Q: The target is a bacterial metallopeptidase family protein: MRVTDEEFELLVEEALDSIPEGFHKYLQEVAVDVEDMPDAAVCRDLKIRDPRTLLGLYHGTPLTKRHVEAPFRYPERIVLYKANIENMCRSRARMVEQIRKTVLHEVGHHFGLGERQLRELGY

The starting design is a 64-residue minibinder: GITLEDVKFYASDFNEMVKEGDKVSDIDLFYLQLRAMVESQPEIDPKQIAILKELEGKLNKLKQ

Computed backbone of the complex, before any changes:
Amino acid sequence: MRVTDEEFELLVEEALDSIPEGFHKYLQEVAVDVEDMPDAAVCRDLKIRDPRTLLGLYHGTPLTKRHVEAPFRYPERIVLYKANIENMCRSRARMVEQIRKTVLHEVGHHFGLGERQLRELGY
Amino acid sequence: GITLEDVKFYASDFNEMVKEGDKVSDIDLFYLQLRAMVESQPEIDPKQIAILKELEGKLNKLKQ
């Protein structure tokens, strides 16, 4: 399902609003940005063969530095890849839920949760 | 590191999520993130661990 950039930003806002308030203290300094697709440099750096598989990416201060200076702060930036999310969703409601899951997934990785652990929880 | 007062604040948020009937998977994720923040410290206040154990007990009851 395709939506305009403006509509996607509204869906992102709706998804973030659906996250329980307790998480917002973790998310206080996280910017959530939107890009259409990951670029070649991102795919090369992450060793991703198929760019269509990447739904989101965390960008932030190294974990070691953040633990010393601001242990309760979340990553500075999460990027959502709009085209890849659109390709897997058939409705606005499913897109909102996928955005929500992608944001929580990237936050979980930042705190050291493993891929399997996150998938088993549904994120 | 994370202070004891911060951990108590997040524990209050956990309890509110339980009270409001939030999804168990969201509550579980919230707990795991708090645990990761506490366990990443080079030395951990035993009072923080006691709080985590209390929250884990509540979480386990929700998963039954």

Where do they meet?

A: Two binder helices lie against a mostly helical site. The first sits by target P20, G22, F23, K25 and Y26. The second runs across target F23, L104, F111, L113, L121 and Y123, with the charged R100 nearby. All structures and binding effects here are computed estimates, and none has been tested by experiment.

Q: The first step is M37→Q, in the binder's second helix, where the methionine rests against target Y26 and F111. Is binding lost?

A: Yes, predicted binding declines. Glutamine keeps target F111 but trades Y26 for L63. A polar amide probably suits this hydrophobic patch less well. The start remains the running best.

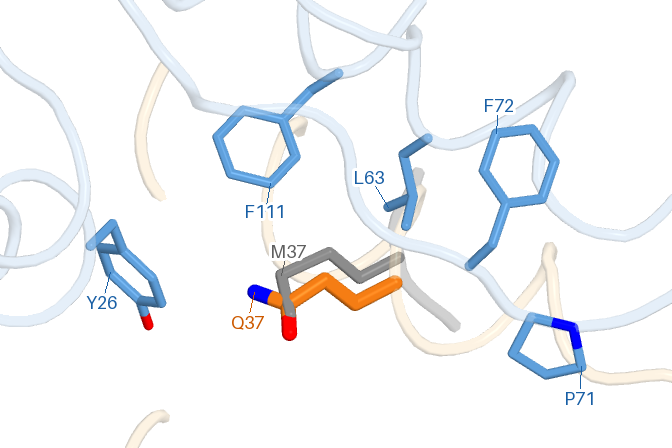
Binder M37→Q near target Y26, L63 and F111, with the old side chain gray, the new one orange and target residues blue. Only one of the repeated predictions is pictured each time, with dashes for its possible hydrogen bonds; the discussion ignores those that don't recur across predictions.

Q: Binder F30, in the same helix, touches target G22, F23 and Y26. Is F30→M a gain or a loss for binding?

A: A loss, by the prediction. The variant has no reliable pose, so its contacts are unknown. A flexible chain may be a poor replacement for a flat ring among aromatic neighbours.

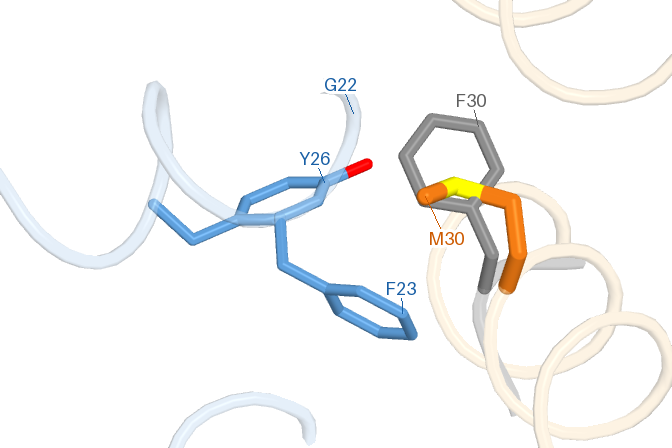
Binder F30→M with target G22, F23 and Y26.

Q: F30→Y keeps a ring beside those same target residues. Is it harmful or helpful?

A: Harmful, according to the model. Tyrosine retains target G22 and F23 but loses Y26, although binder M37 picks up target L63. The added hydroxyl may be hard to accommodate, and F30 stays.

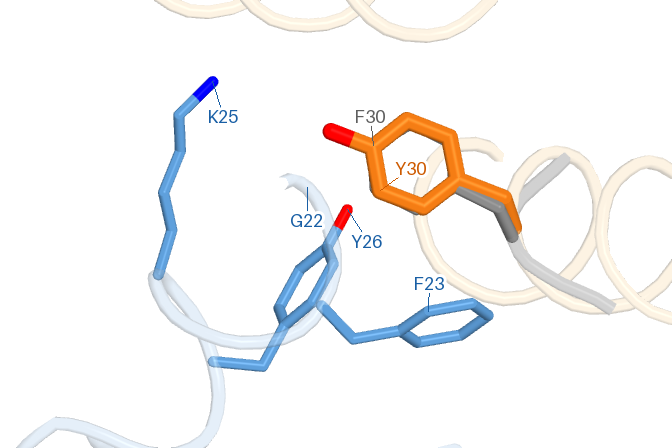
Binder F30→Y with target G22, F23, K25 and Y26.

Q: In the first helix, binder F9 only grazes target K25. What happens to affinity with F9→E?

A: Predicted affinity rises sharply. Glutamate forms a salt bridge with target K25, likely a better partner for lysine than a loosely placed ring. Binder D13 also gains a hydrogen bond to target Y26 while leaving G22, and binder M37 loses target Y26. This becomes the running best.

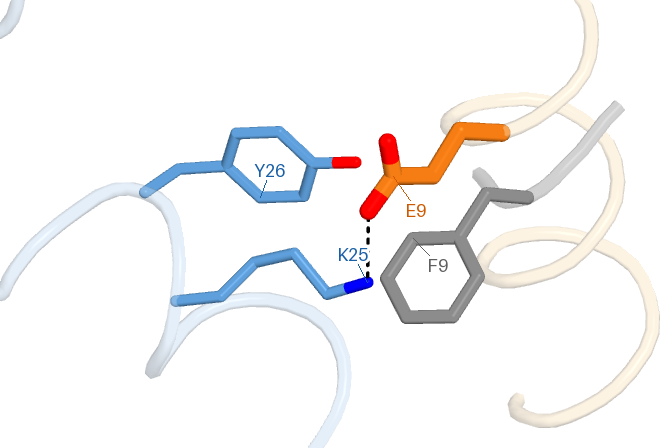
Binder F9→E with target K25 and Y26.

Q: Next door, binder Y10 now lies against target Y26 and F72. Evaluate Y10→F: better binder, worse binder, or equivalent?

A: A worse binder, as modelled. Phenylalanine keeps target Y26 but loses F72. The hydroxyl may help position the ring, though no hydrogen bond is seen to explain this. Y10 is retained.

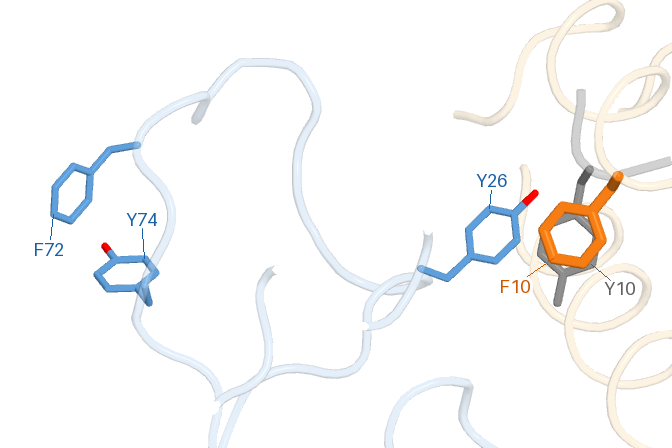
Binder Y10→F with target Y26, F72 and Y74.

Q: Early in the second helix, binder D26 touches target P20, forms a salt bridge with R100 and hydrogen-bonds to Y123. Does the D26→A variant hold on as well as before?

A: No, it is predicted to hold on far less well, and no dependable pose emerges. Alanine has no charge or side-chain hydrogen bonds to offer, so the substitution probably removes a polar anchor.

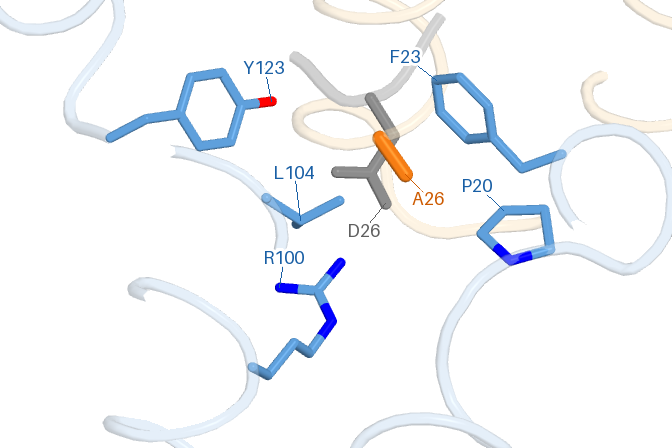
Binder D26→A with target P20, R100 and Y123.

Q: One turn along, binder L29 nestles among target F23, L104, L121 and Y123. Is binding lost with L29→V?

A: Yes, computed binding declines steeply, and the variant cannot be placed with confidence. Valine is shorter and branches close to the backbone, so it probably cannot fill the hollow that leucine occupies.

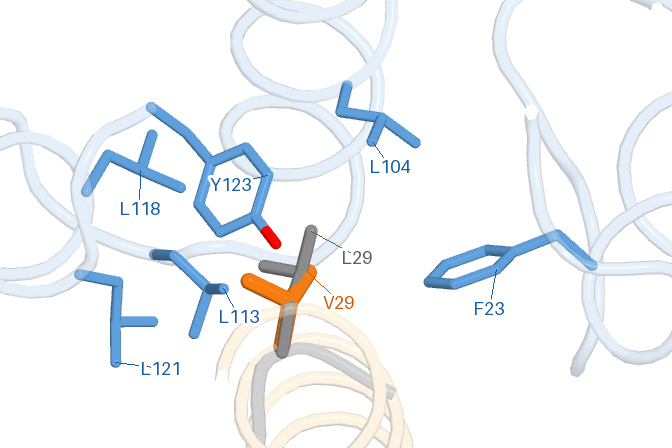
Binder L29→V laid onto the earlier design's pose, with target F23, L104, L121 and Y123.

Q: E9→R reverses the charge of the binder residue paired with target K25. Is that a gain or a loss?

A: Seemingly a loss in predicted binding. Arginine finds no lasting target contact, and the salt bridge is gone. With both phenylalanine and arginine trailing glutamate, negative charge appears to be what matters, so E9 stays.

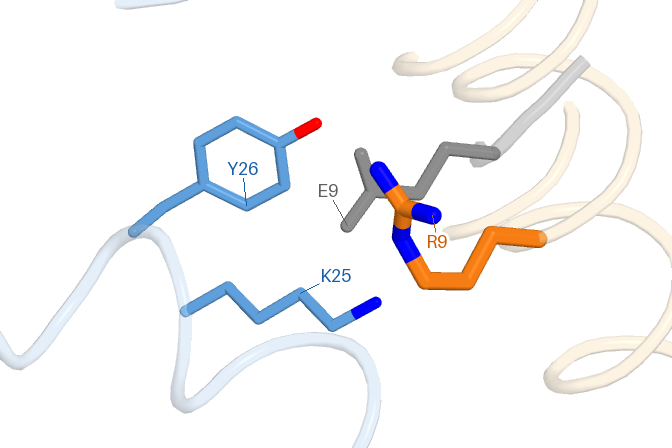
Binder E9→R with target K25 and Y26.

Q: Binder D13 has a salt bridge to target K25 and a hydrogen bond to Y26, while binder D28, in the second helix, touches target L121. Is D13→I + D28→A harmful or helpful?

A: Harmful, the prediction suggests. I13 merely brushes target G22 and K25, and A28 hardly reaches L121. Binder Y10 gains target K25, and binder Q33 gains target F23 and Y26, without making up the difference. Losing D13's polar bonds is a plausible cause, but either substitution could contribute.

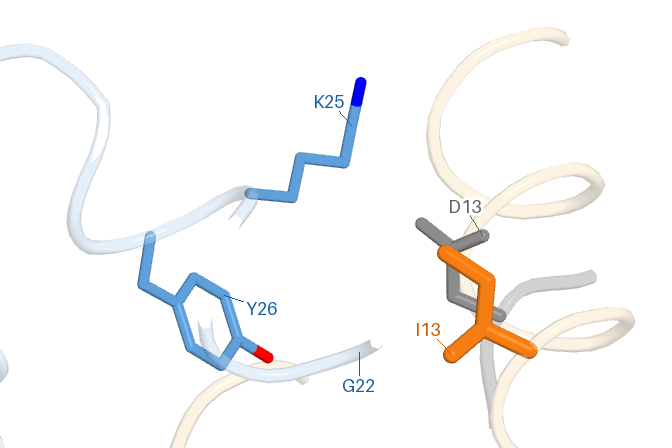
Binder D13→I with target G22, K25 and Y26.

Q: Binder I2, in the opening loop, touches target P71 and F72, and binder L32, in the second helix, touches target L113 and L121. What happens to affinity with I2→S + L32→F?

A: Modelled affinity rises, and both substitutions join the running best. S2 has no stable target contact, while F32 keeps the leucine's partners. Binder Y10 gains target F111, binder K23 forms a salt bridge with target E97, and binder L29 loses target L121. The larger ring may cover the two target leucines better, but neither substitution can be credited alone.

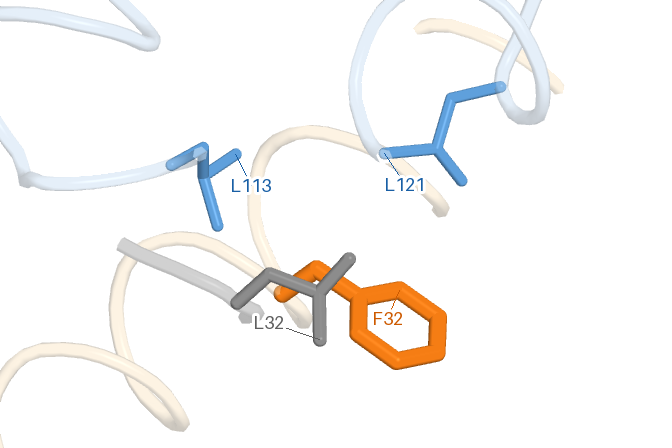
Binder L32→F with target L113 and L121.

Q: Binder D13 still bonds to target K25 and Y26, and binder Q33, in the second helix, leans on target F111. How does D13→Q + Q33→L rate: better, worse or equivalent?

A: Worse, by the computation. Q13 touches target G22 and makes neither polar bond, while L33 reaches target F23, Y26, V107 and F111. Among other shifts, binder Y10 trades target F111 for K25. The loss at position 13 may outweigh the broader packing at 33, though the pair leaves that unresolved. Neither is kept.

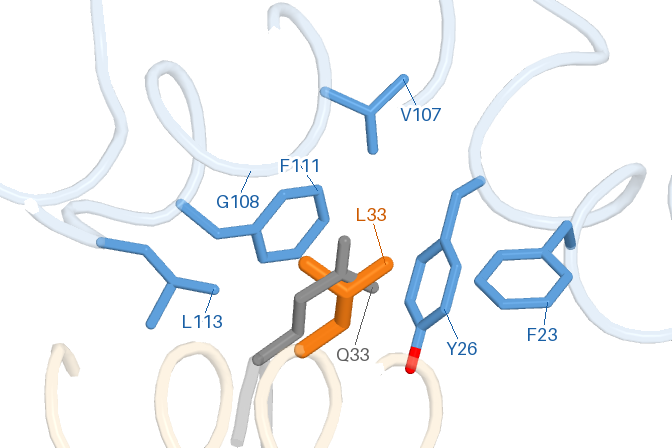
Binder Q33→L with target F23, Y26, V107 and F111.

Q: Binder D22, in the loop between the helices, touches target P20, and binder L29 sits against target F23, L104 and Y123. Does D22→W + L29→W still hold the target as well?

A: No, its expected hold is much weaker, and the binder adopts a different pose. W22 meets target R90, and W29 meets target R52, A83, N84 and N87, away from the original site. Tryptophan may be too bulky for the leucine's hollow, although the loop substitution could share the blame.

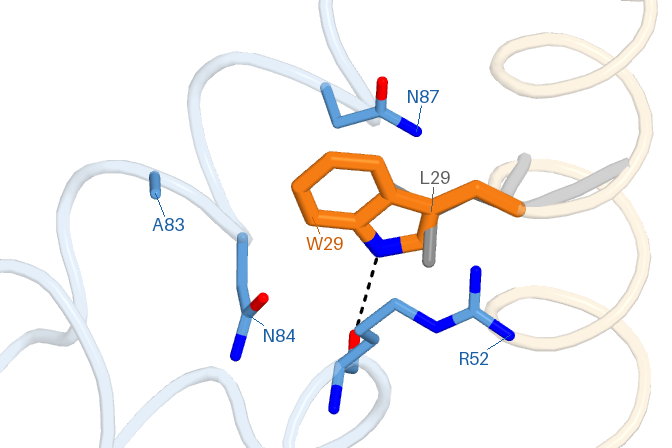
Binder L29→W with the old binder laid onto the new pose, beside target R52, A83, N84 and N87.

Q: D13→E keeps the charge but lengthens the binder side chain that bonds to target K25 and Y26. Is binding lost?

A: Yes, predicted binding falls a long way. Glutamate touches target G22 and K25 but forms neither the salt bridge nor the hydrogen bond. Farther off, binder Y10 loses target F111, binder K23 loses its bridge to target E97, and binder S25 loses a backbone hydrogen bond to target Y123. Charge alone seems insufficient, and aspartate's shorter reach probably sets the geometry.

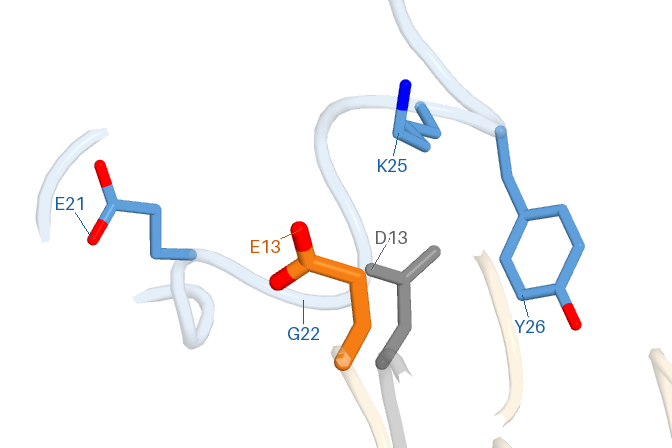
Binder D13→E with target G22, K25 and Y26.

Q: L29→V comes up again, now with binder F32 nearby and the leucine touching target F23, L104 and Y123. Gain or loss?

A: A large predicted loss, again without a trustworthy pose. The bigger neighbour apparently cannot compensate for a shorter side chain at 29.

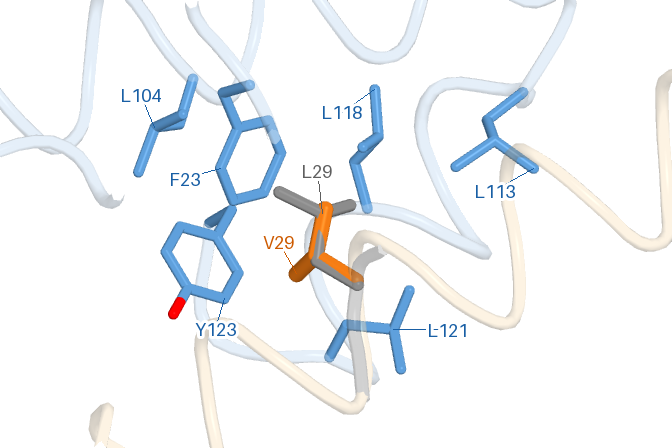
Binder L29→V laid onto the earlier design's pose, with target F23, L104, L113 and Y123.

Q: Binder Q33 touches only target F111. Is Q33→M harmful or helpful?

A: Helpful, going by the model. Methionine keeps target F111 and adds F23 and V107, so a flexible nonpolar chain likely suits this patch better than an amide. Leucine reached these residues too, which hints that D13→Q was the burden in that earlier pair. M33 enters the running best.

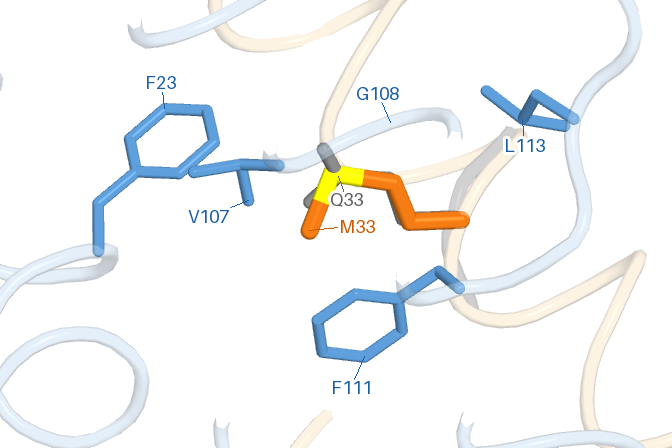
Binder Q33→M with target F23, V107 and F111.

Q: Binder M37 now only skims target L63, T64 and F111. What happens to affinity with M37→F?

A: Computed affinity holds about steady. Phenylalanine rests on target F72 instead, perhaps exchanging one modest hydrophobic contribution for another. The running best keeps M37.

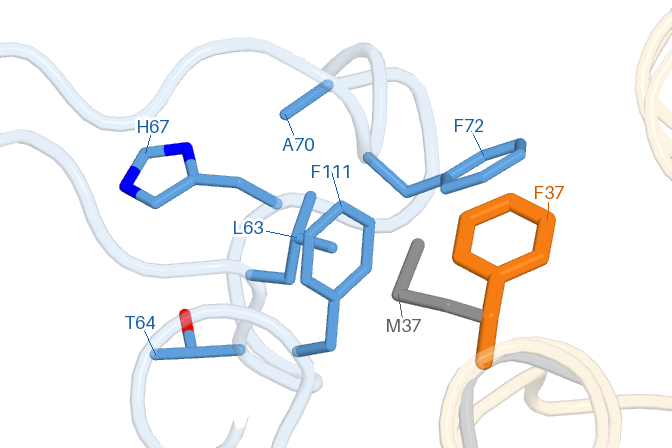
Binder M37→F with target L63, T64, F72 and F111.

Q: Binder F30 still meets target G22, F23 and Y26. Evaluate F30→I: better, worse or equivalent?

A: A far worse binder, as predicted. Isoleucine keeps target G22 and F23 but misses Y26, and binder S40 loses target T64. Since methionine and tyrosine also fall short, the site seems to favor phenylalanine's particular shape.

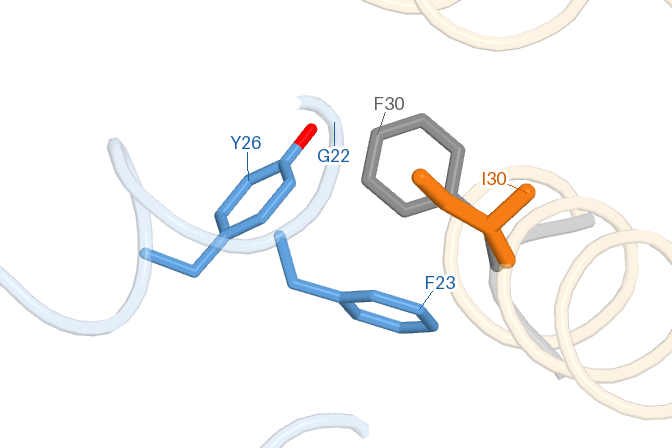
Binder F30→I with target G22, F23 and Y26.

Q: Binder D22 touches target P20, and binder S40, late in the second helix, touches target T64. Does D22→F + S40→T hold on as well as the running best?

A: No, its modelled hold is far weaker. Both new residues keep the old partners, so those contacts don't explain the drop. Elsewhere, binder D13 loses its hydrogen bond to target Y26, and binder Y10 trades target F111 for K25. The first helix may have shifted, but the cause cannot be assigned to either substitution.

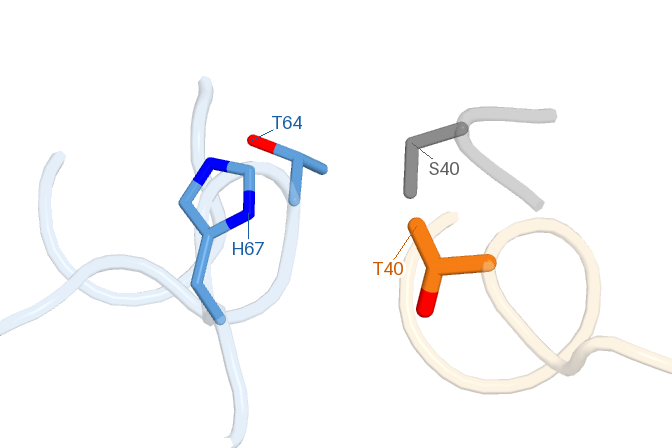
Binder S40→T with target T64 and H67.

Q: In the first helix, binder V7 makes no consistent target contact, while D13 bonds to target K25 and Y26. Is binding lost with V7→I + D13→P?

A: Yes, binding is expected to decline. I7 also lacks a steady partner, and P13 touches only target G22. Binder E9 loses its bridge to target K25, and binder Y10 loses target F111. Proline removes the carboxylate and may distort the helix, though its effect is not isolated here.

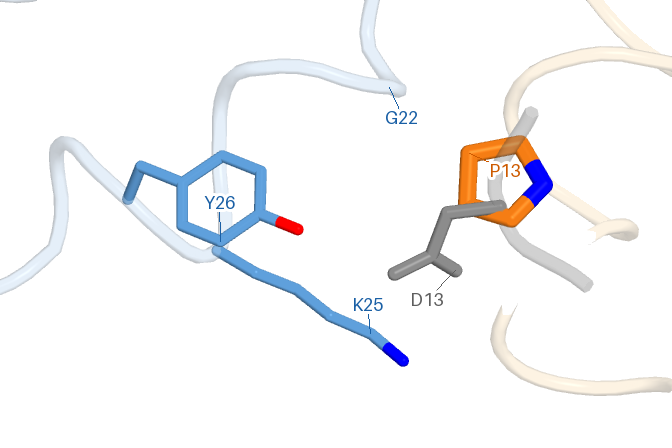
Binder D13→P with target G22, K25 and Y26.

Q: Which design ranks best overall?

A: The one carrying I2→S + F9→E + L32→F + Q33→M. It is predicted to bind far better than the start, with a confidently modelled interface. Its sequence is: GSTLEDVKEYASDFNEMVKEGDKVSDIDLFYFMLRAMVESQPEIDPKQIAILKELEGKLNKLKQ

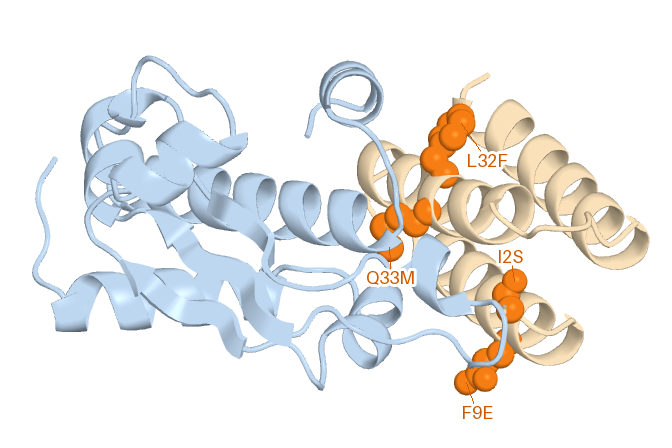
The whole final complex, with the target pale blue, the binder pale orange and the side chains that differ from the start as orange spheres.

Q: What does this target want from a binder?

A: The predictions favor a closely fitted hydrophobic face on the binder's second helix: leucine at 29 against target F23, L104 and Y123, phenylalanine at 30 against target G22, F23 and Y26, and methionine at 33 against target F23, V107 and F111. Phenylalanine at 32, over target L113 and L121, is supported only together with serine at 2.

Around that face, they favor well-placed acids. Binder E9 and D13 both pair with target K25, with D13 also bonding to target Y26, and binder D26 engages target R100 and Y123. Tyrosine is preferred to phenylalanine at binder position 10, while 37 accepts methionine or phenylalanine.

They argue against a positive charge at 9, glutamine at 37, removing the acid at 26, shrinking the leucine at 29 or probably enlarging it, and reshaping the ring at 30. Even a conservative exchange deserves caution, since one extra methylene at 13 costs a great deal of predicted binding.